The target, a DUF3630 family protein from Chitinophagaceae: MNPTLRNHVGYNEAVLDDDASYEKFHRWADVIADKLKISFTKKLDDFEALYWDFIYKGTALTLSFNIFNGISVFPSLEEKSEHFENAAIAELVDALKDADPGEA

The starting binder, a nanobody of 119 residues: QVQLVESGGGLVQAGGSLRLSCAASGSISGLNYIGWYRQAPGKQRELVATILRGGHTSYADSVKGRFTISRDNAKNTVYLQMNSLKPEDTAVYYCRHTVLEDDEQHAYWGQGTQVTVSS

In silico complex, binder last:
Amino acid sequence: MNPTLRNHVGYNEAVLDDDASYEKFHRWADVIADKLKISFTKKLDDFEALYWDFIYKGTALTLSFNIFNGISVFPSLEEKSEHFENAAIAELVDALKDADPGEA
Amino acid sequence: QVQLVESGGGLVQAGGSLRLSCAASGSISGLNYIGWYRQAPGKQRELVATILRGGHTSYADSVKGRFTISRDNAKNTVYLQMNSLKPEDTAVYYCRHTVLEDDEQHAYWGQGTQVTVSS
Repeated sequence: MNPTLRNHVGYNEAVLDDDASYEKFHRWADVIADKLKISFTKKLDDFEALYWDFIYKGTALTLSFNIFNGISVFPSLEEKSEHFENAAIAELVDALKDADPGEA
Repeated sequence: QVQLVESGGGLVQAGGSLRLSCAASGSISGLNYIGWYRQAPGKQRELVATILRGGHTSYADSVKGRFTISRDNAKNTVYLQMNSLKPEDTAVYYCRHTVLEDDEQHAYWGQGTQVTVSS
């Protein structure tokens, strides 16, 4: 499944899988760490959502899973960075093209 | 330590609107997750809407298009604007704030505010 962009007011979201599981989230986390050469800095694990922060191209981003929206990546901070962080999201979508964490 | 206080509930006729507020004490850094939950009598508490500190929002299908979650960082307050209310929205509404501090995760609940929608 190839990532797609979703536009919001002030930022873009990279949608990785809109029908997803905890297992797919962890597989996407591994793919992102390997292909983007990043480490996750903060991990918030709740029973209905996973939110893991990382830095890519100098930009703070969040890898997200929740029961409503599946798995996606979006900027961690909203302000002062909408242009810069939208470029990082677009580069992330390109870098993850043809990535396949597997189907669960 | 974070303390949450909800307000803005009440009685309203179907089709009406209410705005709930959740005021948080203190400043929270890092990744956090703020959600509104509701619980009707005899039912399980359910997630309604979420907002991250960065502004990303999500909604349960049953409220999408009618409810809007937002925040005011200057007031340390999160809001739930509820429009086109229906009797099935009747519940006690709770805010929950989940915070990661020093690699430890903490969750805080408000005491709840009643919303009653009459037909």

Numbering runs sequentially along each chain rather than by an antibody scheme. The site was a face of target strands and adjoining loops, where Leu44, Phe47, Tyr51, Phe68 and Phe74 offered hydrophobic surface alongside the acids Asp46, Asp53 and Glu78. All structures and binding effects here were computed, and none was measured.

## Round 1: Adjacent CDR2 residues

The binder received tryptophan in place of His56 and glutamate in place of Thr57. The histidine had rested against target Tyr11 and Phe74, while the threonine only grazed Asn69.

With these changes, predicted engagement was preserved, and the starting sequence remained the working design. Trp56 additionally reached target His8, Glu13 and Pro75, hydrogen bonding to the proline's backbone. Covering more surface here apparently brought no net benefit.

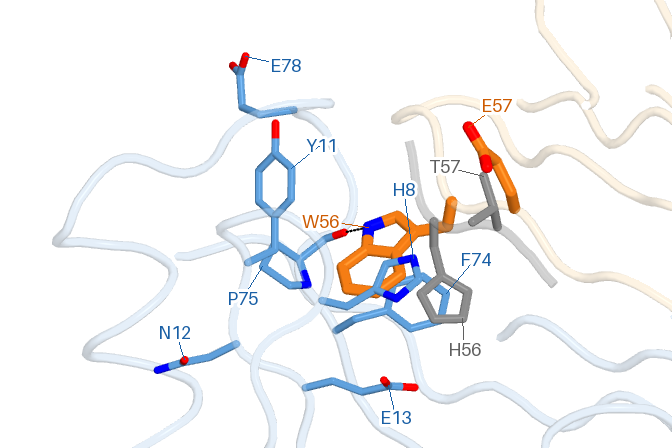
Trp56 and Glu57 near target Tyr11, Phe74 and Pro75, with old side chains gray, new ones orange and target residues blue. In every panel, a dashed line is a polar contact in that particular model; only those that persist from model to model count as bonds in the text.

## Round 2: Positions 30, 52 and 58

Alanine went in place of Gly30, threonine in place of Leu52 and proline in place of Ser58. Gly30 had no steady contact, Leu52 lay against target Tyr51 and Phe74, and Ser58 hydrogen bonded to target Asn66 and touched Phe68.

The computed effect was unfavorable, and the changes were dropped. Thr52 kept both aromatic partners, but Pro58 lost the hydrogen bond and the Phe68 contact. Polarity against the rings or proline's backbone constraint may have outweighed new hydrogen bonds elsewhere.

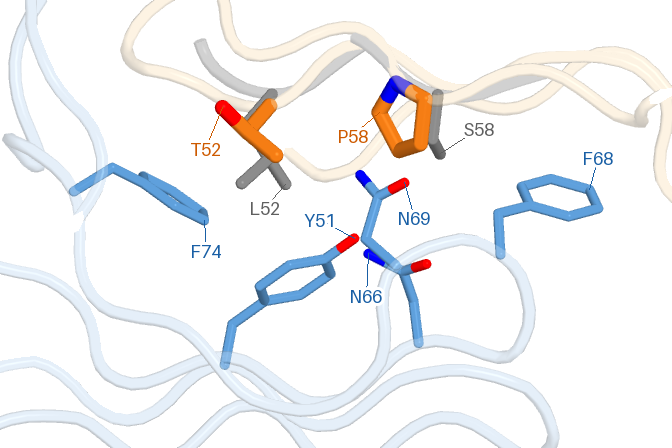
Pro58 and Thr52 with target Tyr51, Asn66, Phe68 and Phe74.

## Round 3: Two phenylalanines

Phenylalanine went in place of both Tyr33 and Gly54. The tyrosine had covered target Leu44, Ala49 and Tyr51, and the glycine had brushed the target's Ser76–Glu78 loop.

Modelled recognition about equalled that of the working design, which stood. Phe33 kept those partners and added target Asp46, suggesting that the hydroxyl was dispensable. Phe54 met target Ser76 and Leu77 and made a backbone hydrogen bond with Glu79, without evident reward.

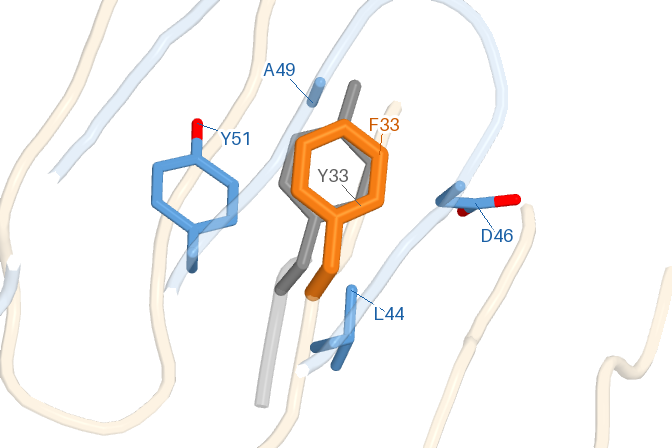
Phenylalanine in place of Tyr33, beside target Leu44, Asp46, Ala49 and Tyr51.

## Round 4: Branched side chains in CDR2

Next came isoleucine in place of Leu52 and valine in place of His56. Both old residues had touched target Phe74, the leucine also meeting Tyr51 and the histidine Tyr11.

The pair seemed to help predicted binding and entered the working design. The partners were unchanged, so contacts alone did not explain the gain. Compact, beta-branched hydrophobic residues may have fitted these rings better or steadied the binder's backbone.

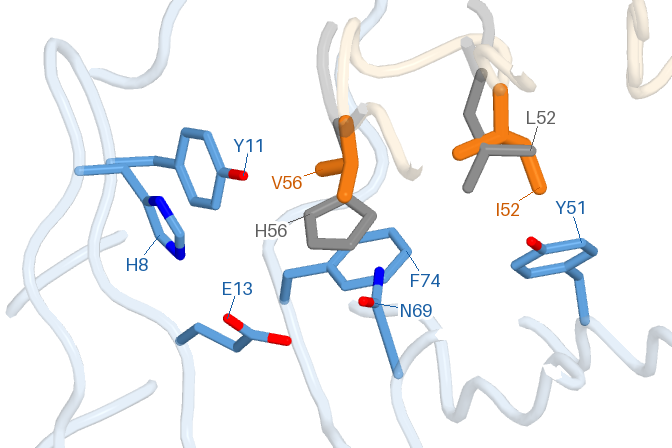
Val56 and Ile52 with target Tyr11, Tyr51 and Phe74.

## Round 5: The base of CDR3

Leucine went in place of Arg96 and isoleucine in place of Thr98. The arginine had formed a salt bridge with target Asp46 and leaned on Phe47. The threonine had hydrogen bonded to the same aspartate and touched Leu44.

Engagement was predicted to be severely impaired, and the variant was discarded. It could not be placed reliably on the target. Plausibly, replacing two polar partners of Asp46 with hydrocarbon made that charge costly to bury.

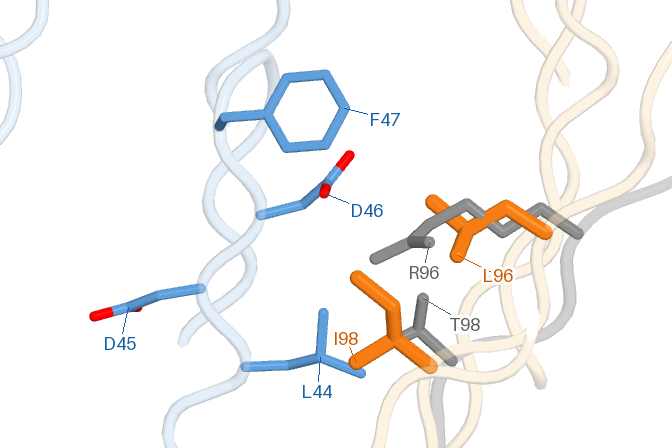
The changes to Ile98 and Leu96, shown with target Leu44, Asp46 and Phe47.

## Round 6: Positions 33, 56 and 58

This round put phenylalanine in place of Tyr33, glutamine in place of Val56 and methionine in place of Ser58. On the target, the tyrosine had contacted Leu44, Asp46, Ala49 and Tyr51, the valine Tyr11 and Phe74, and the serine Asn66 and Phe68.

The modelled effect was unfavorable, so nothing was kept. Phe33 lost target Asp46, Gln56 added a hydrogen bond to the target's Pro75 backbone, and Met58 exchanged serine's hydrogen bond for packing. Since Phe33 had been tolerated earlier, suspicion fell on the CDR2 changes.

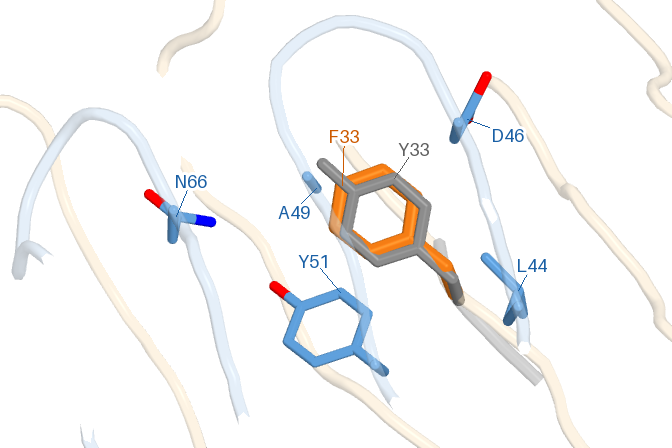
Phenylalanine in place of Tyr33, with target Leu44, Asp46, Tyr51 and Asn66.

## Round 7: Smaller side chains

Leucine went in place of Tyr33, and alanine in place of both Ile34 and Thr98. Tyr33 and Thr98 had shared target Leu44 and Asp46, while Ile34 had no steady partner.

Predicted recognition improved over the working design, and all three were adopted. Leu33 held target Leu44, Asp46 and Tyr51, and binder Leu100 gained Leu44, although Ile52 lost target Phe74. Ala98 touched Asp46 without a hydrogen bond, so that bond was evidently dispensable. Less bulk may have let the surfaces settle together.

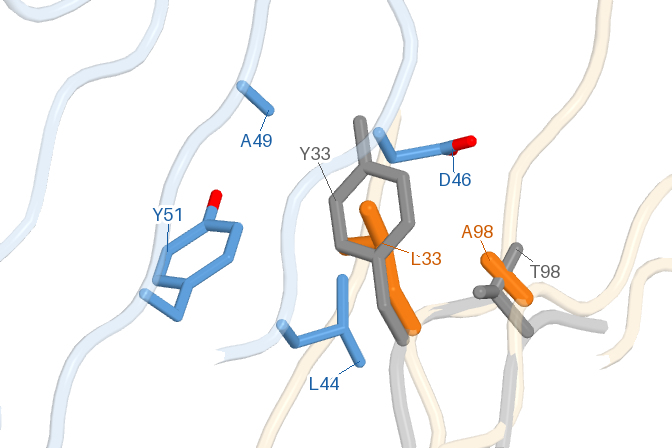
Leu33 and Ala98 with target Leu44, Asp46 and Tyr51.

## Round 8: Along CDR2

The changes were methionine in place of Ile52, glycine in place of Ser58 and lysine in place of Tyr59. The isoleucine had rested on target Tyr51, the serine had engaged Asn66 and Phe68, and the tyrosine had skimmed Phe68.

In the model these seemed to hurt binding, and they were left behind. Met52 reached target Phe74, but Gly58 lost the hydrogen bond, Lys59 stayed peripheral, and Leu100 left target Leu44. Greater flexibility in CDR2 was one possible cost.

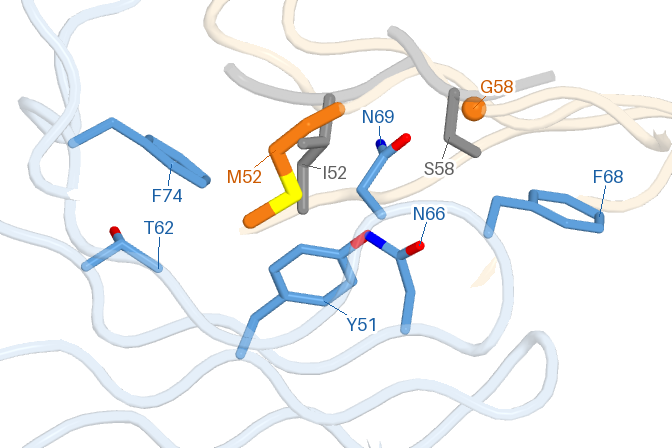
Met52 and Gly58 with target Tyr51, Asn66, Phe68 and Phe74.

## Round 9: Positions 33 and 50

Isoleucine went in place of Leu33, which had touched target Leu44, Asp46 and Tyr51, and arginine in place of Thr50, which had scarcely reached target Tyr51 and Asn66.

Predicted engagement was greatly impaired, and the working design stood. Arg50 formed a salt bridge with target Asp46 and hydrogen bonded to the Phe47 backbone, while Ile33 lost Asp46. The binder shifted, breaking its Arg53 salt bridge to target Glu78. Accommodating a long arginine here probably disturbed the wider interface.

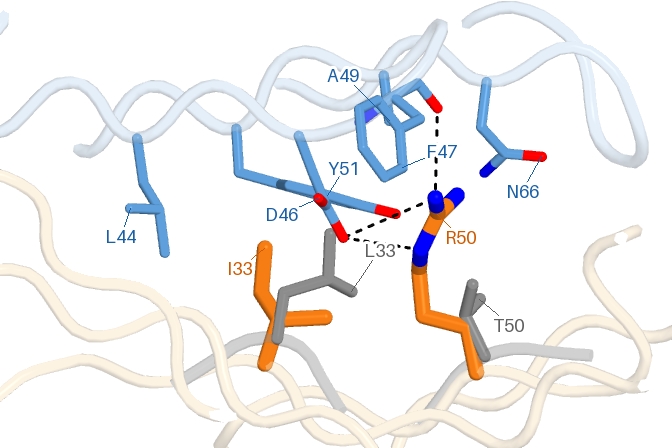
Ile33 and Arg50 with target Asp46, Phe47 and Tyr51.

## Round 10: One change in each loop

Glycine went in place of Leu33, and serine in place of both Arg53 and Ala107. Leu33 had sat against target Leu44, Asp46 and Tyr51. Arg53 had paired with target Asp53 and Glu78 and contacted Phe74 and Ser76, whereas Ala107 had no steady contact.

The computed effect was neutral, and the set was not retained. Gly33 and Ser53 made only glancing contact, but Ser107 hydrogen bonded to target Asp46, and binder Leu47 and Thr50 gained target Phe47. These gains may have offset the losses.

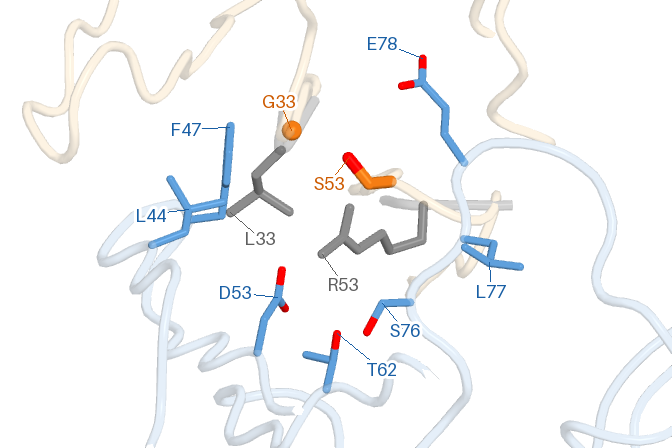
Ser53 and Gly33 with target Leu44, Phe47, Asp53 and Glu78.

## Round 11: Positions 31, 53 and 107

Arginine went in place of Leu31, which had touched target Leu44. Serine again went in place of Arg53, the partner of target Asp53 and Glu78, and of the unengaged Ala107.

Modelled recognition improved, and this variant became the working design. Arg31 took over both salt bridges and hydrogen bonded to target Thr62 and the Ser76 backbone. Ser107 bonded to target Asp46, and binder Leu33, Leu47 and Thr50 closed around target Phe47, although Ser58 lost its hydrogen bond. Supplying the charge from CDR1 probably allowed both regions to be satisfied together. Round 10 also differed at position 33, so Arg31 could not take sole credit.

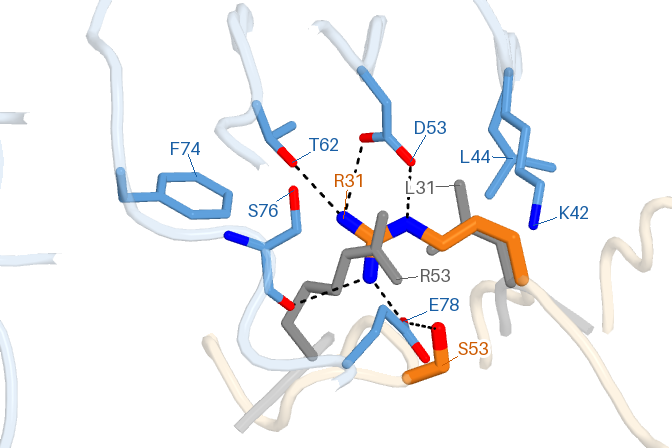
Arg31 and Ser53 with target Asp53, Thr62, Ser76 and Glu78.

## Round 12: CDR3 acids

Arginine went in place of Glu101 and glycine in place of Asp103. Neither acid had made a lasting target contact.

The changes seemed not to matter for predicted binding and were not kept. The replacements found no partners either, presumably because this stretch faced solvent.

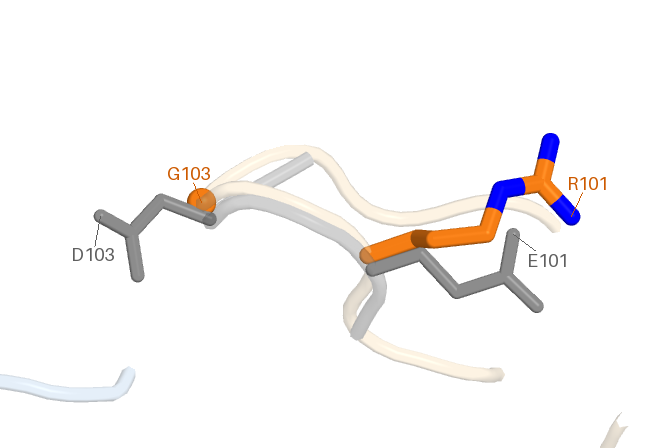
Gly103 and Arg101, with no target residue near enough to draw.

## Round 13: Positions 33 and 53

Phenylalanine went in place of Leu33 and arginine in place of Ser53. The leucine had nestled against target Asp46, Phe47 and Tyr51, while the serine had grazed Glu78.

Engagement was predicted to fall sharply, and both were rejected. Arg53 now paired with target Glu79, and Arg31 lost its bond to the target's Ser76 backbone. Binder positions 33, 47 and 50 all lost target Phe47. The larger ring may have disrupted that cluster, or the two arginines may have crowded one target loop.

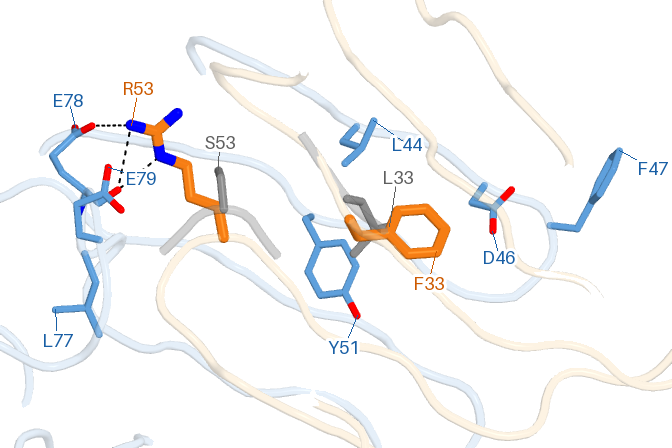
Phe33 and Arg53 with target Phe47, Tyr51, Glu78 and Glu79.

## Round 14: Two valines

Valine went in place of both Gly35, which had lightly touched target Phe47, and Ile52, which had lain against target Tyr51.

The predicted effect was unfavorable, leaving the working design unchanged. Val52 added target Phe74, but binder Leu33 and Tyr37 lost target Phe47, and Arg31 lost its bond to target Ser76. A side chain at position 35 may have taken room that Phe47 needed.

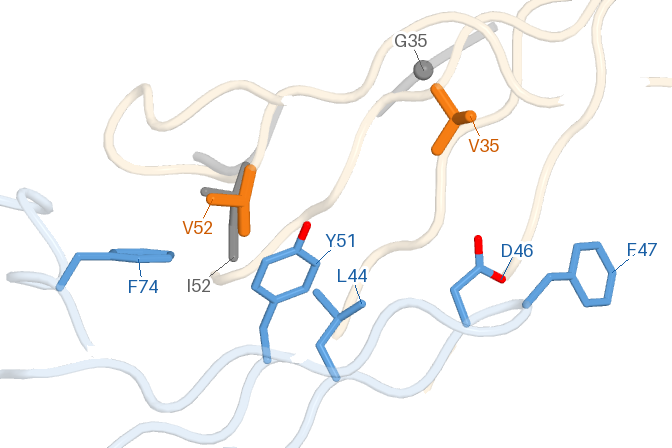
Val52 and Val35 with target Asp46, Phe47, Tyr51 and Phe74.

## Round 15: Along CDR1

The binder received glutamate in place of Asn32, isoleucine in place of Ala34 and threonine in place of Gly35. The asparagine had brushed target Leu44, and the other two Phe47.

Computed recognition was poorer than in the working design, so none was adopted. The new residues made little or no contact, and binder Leu33 and Tyr37 again lost target Phe47. The repeated pattern pointed toward bulk at position 35, without isolating it.

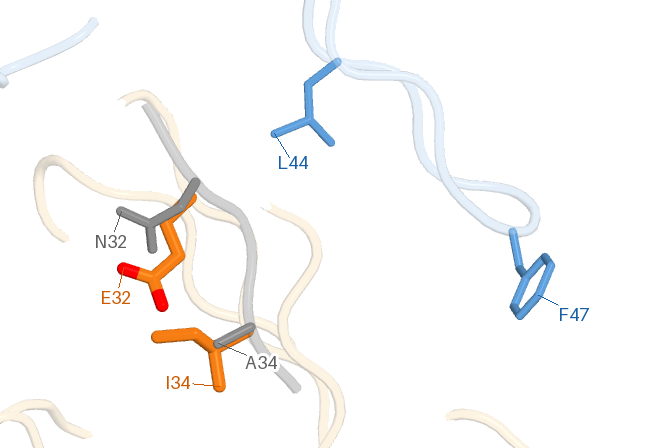
Glu32 and Ile34 with target Leu44 and Phe47.

## Round 16: Positions 31, 33 and 58

Leucine went in place of Arg31, glycine in place of Leu33 and asparagine in place of Ser58. On the target, the arginine had bridged Asp53 and Glu78, the leucine had touched Asp46, Phe47 and Tyr51, and the serine had skirted Asn66, Phe68 and Asn69.

These seemed to hurt predicted binding badly and were discarded. No dependable arrangement of the complex emerged. Gly33 had been tolerated in round 10, even alongside Leu31 and Ser53, so Asn58 may have compounded the loss of salt bridges and packing.

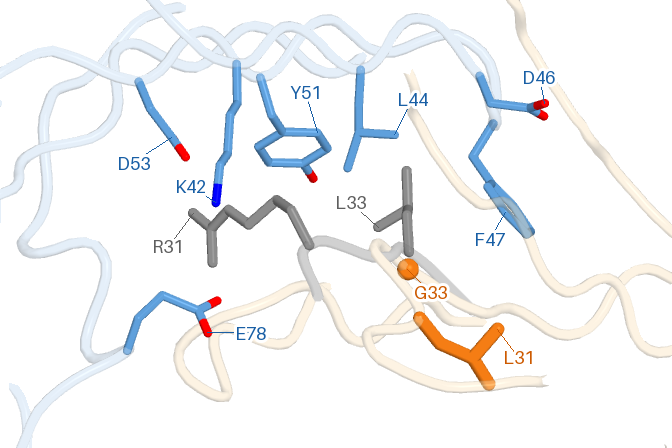
Leu31 and Gly33 laid onto the earlier design's pose, with target Phe47, Tyr51, Asp53 and Glu78.

## What the predictions favored

The best design came from round 11 and was predicted to bind far better than the start, with a confidently modelled interface: QVQLVESGGGLVQAGGSLRLSCAASGSISGRNLAGWYRQAPGKQRELVATIISGGVTSYADSVKGRFTISRDNAKNTVYLQMNSLKPEDTAVYYCRHAVLEDDEQHSYWGQGTQVTVSS

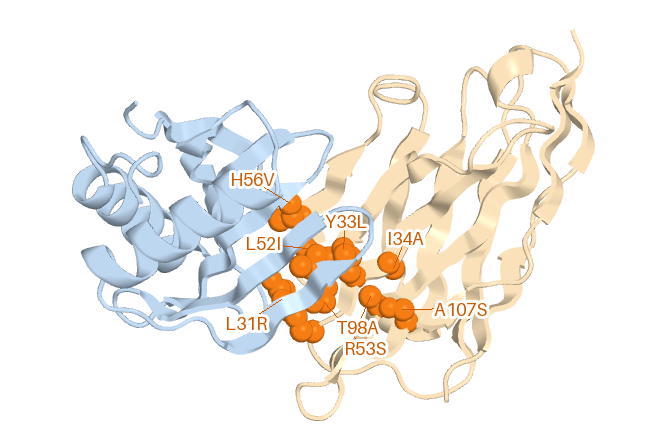
The whole final complex, with the target pale blue, the binder pale orange and side chains differing from the start as orange spheres.

The predictions favored an arginine for each of two acidic patches. Binder Arg31 served target Asp53 and Glu78, while Arg96, supported by hydrogen bonds from Gln105 and Ser107, served target Asp46.

Elsewhere they mostly favored modest aliphatic side chains: Leu33 and Ile52 on target Tyr51, Val56 on target Tyr11 and Phe74, and a small Ala98, with Leu100 covering target Leu44. Target Phe47 was cradled by binder Leu33, Tyr37, Leu47, Thr50 and Arg96, with Gly35 apparently leaving it room.

Because changes came in groups, the warnings remained inferences. The predictions argued against stripping Asp46 of its polar partners, adding bulk at binder position 35, placing arginine at 50, combining Phe33 with a second arginine at 53, or replacing Ser58. New contacts, even salt bridges, did not appear to pay when they disturbed the existing charge pairs or the packing around Phe47.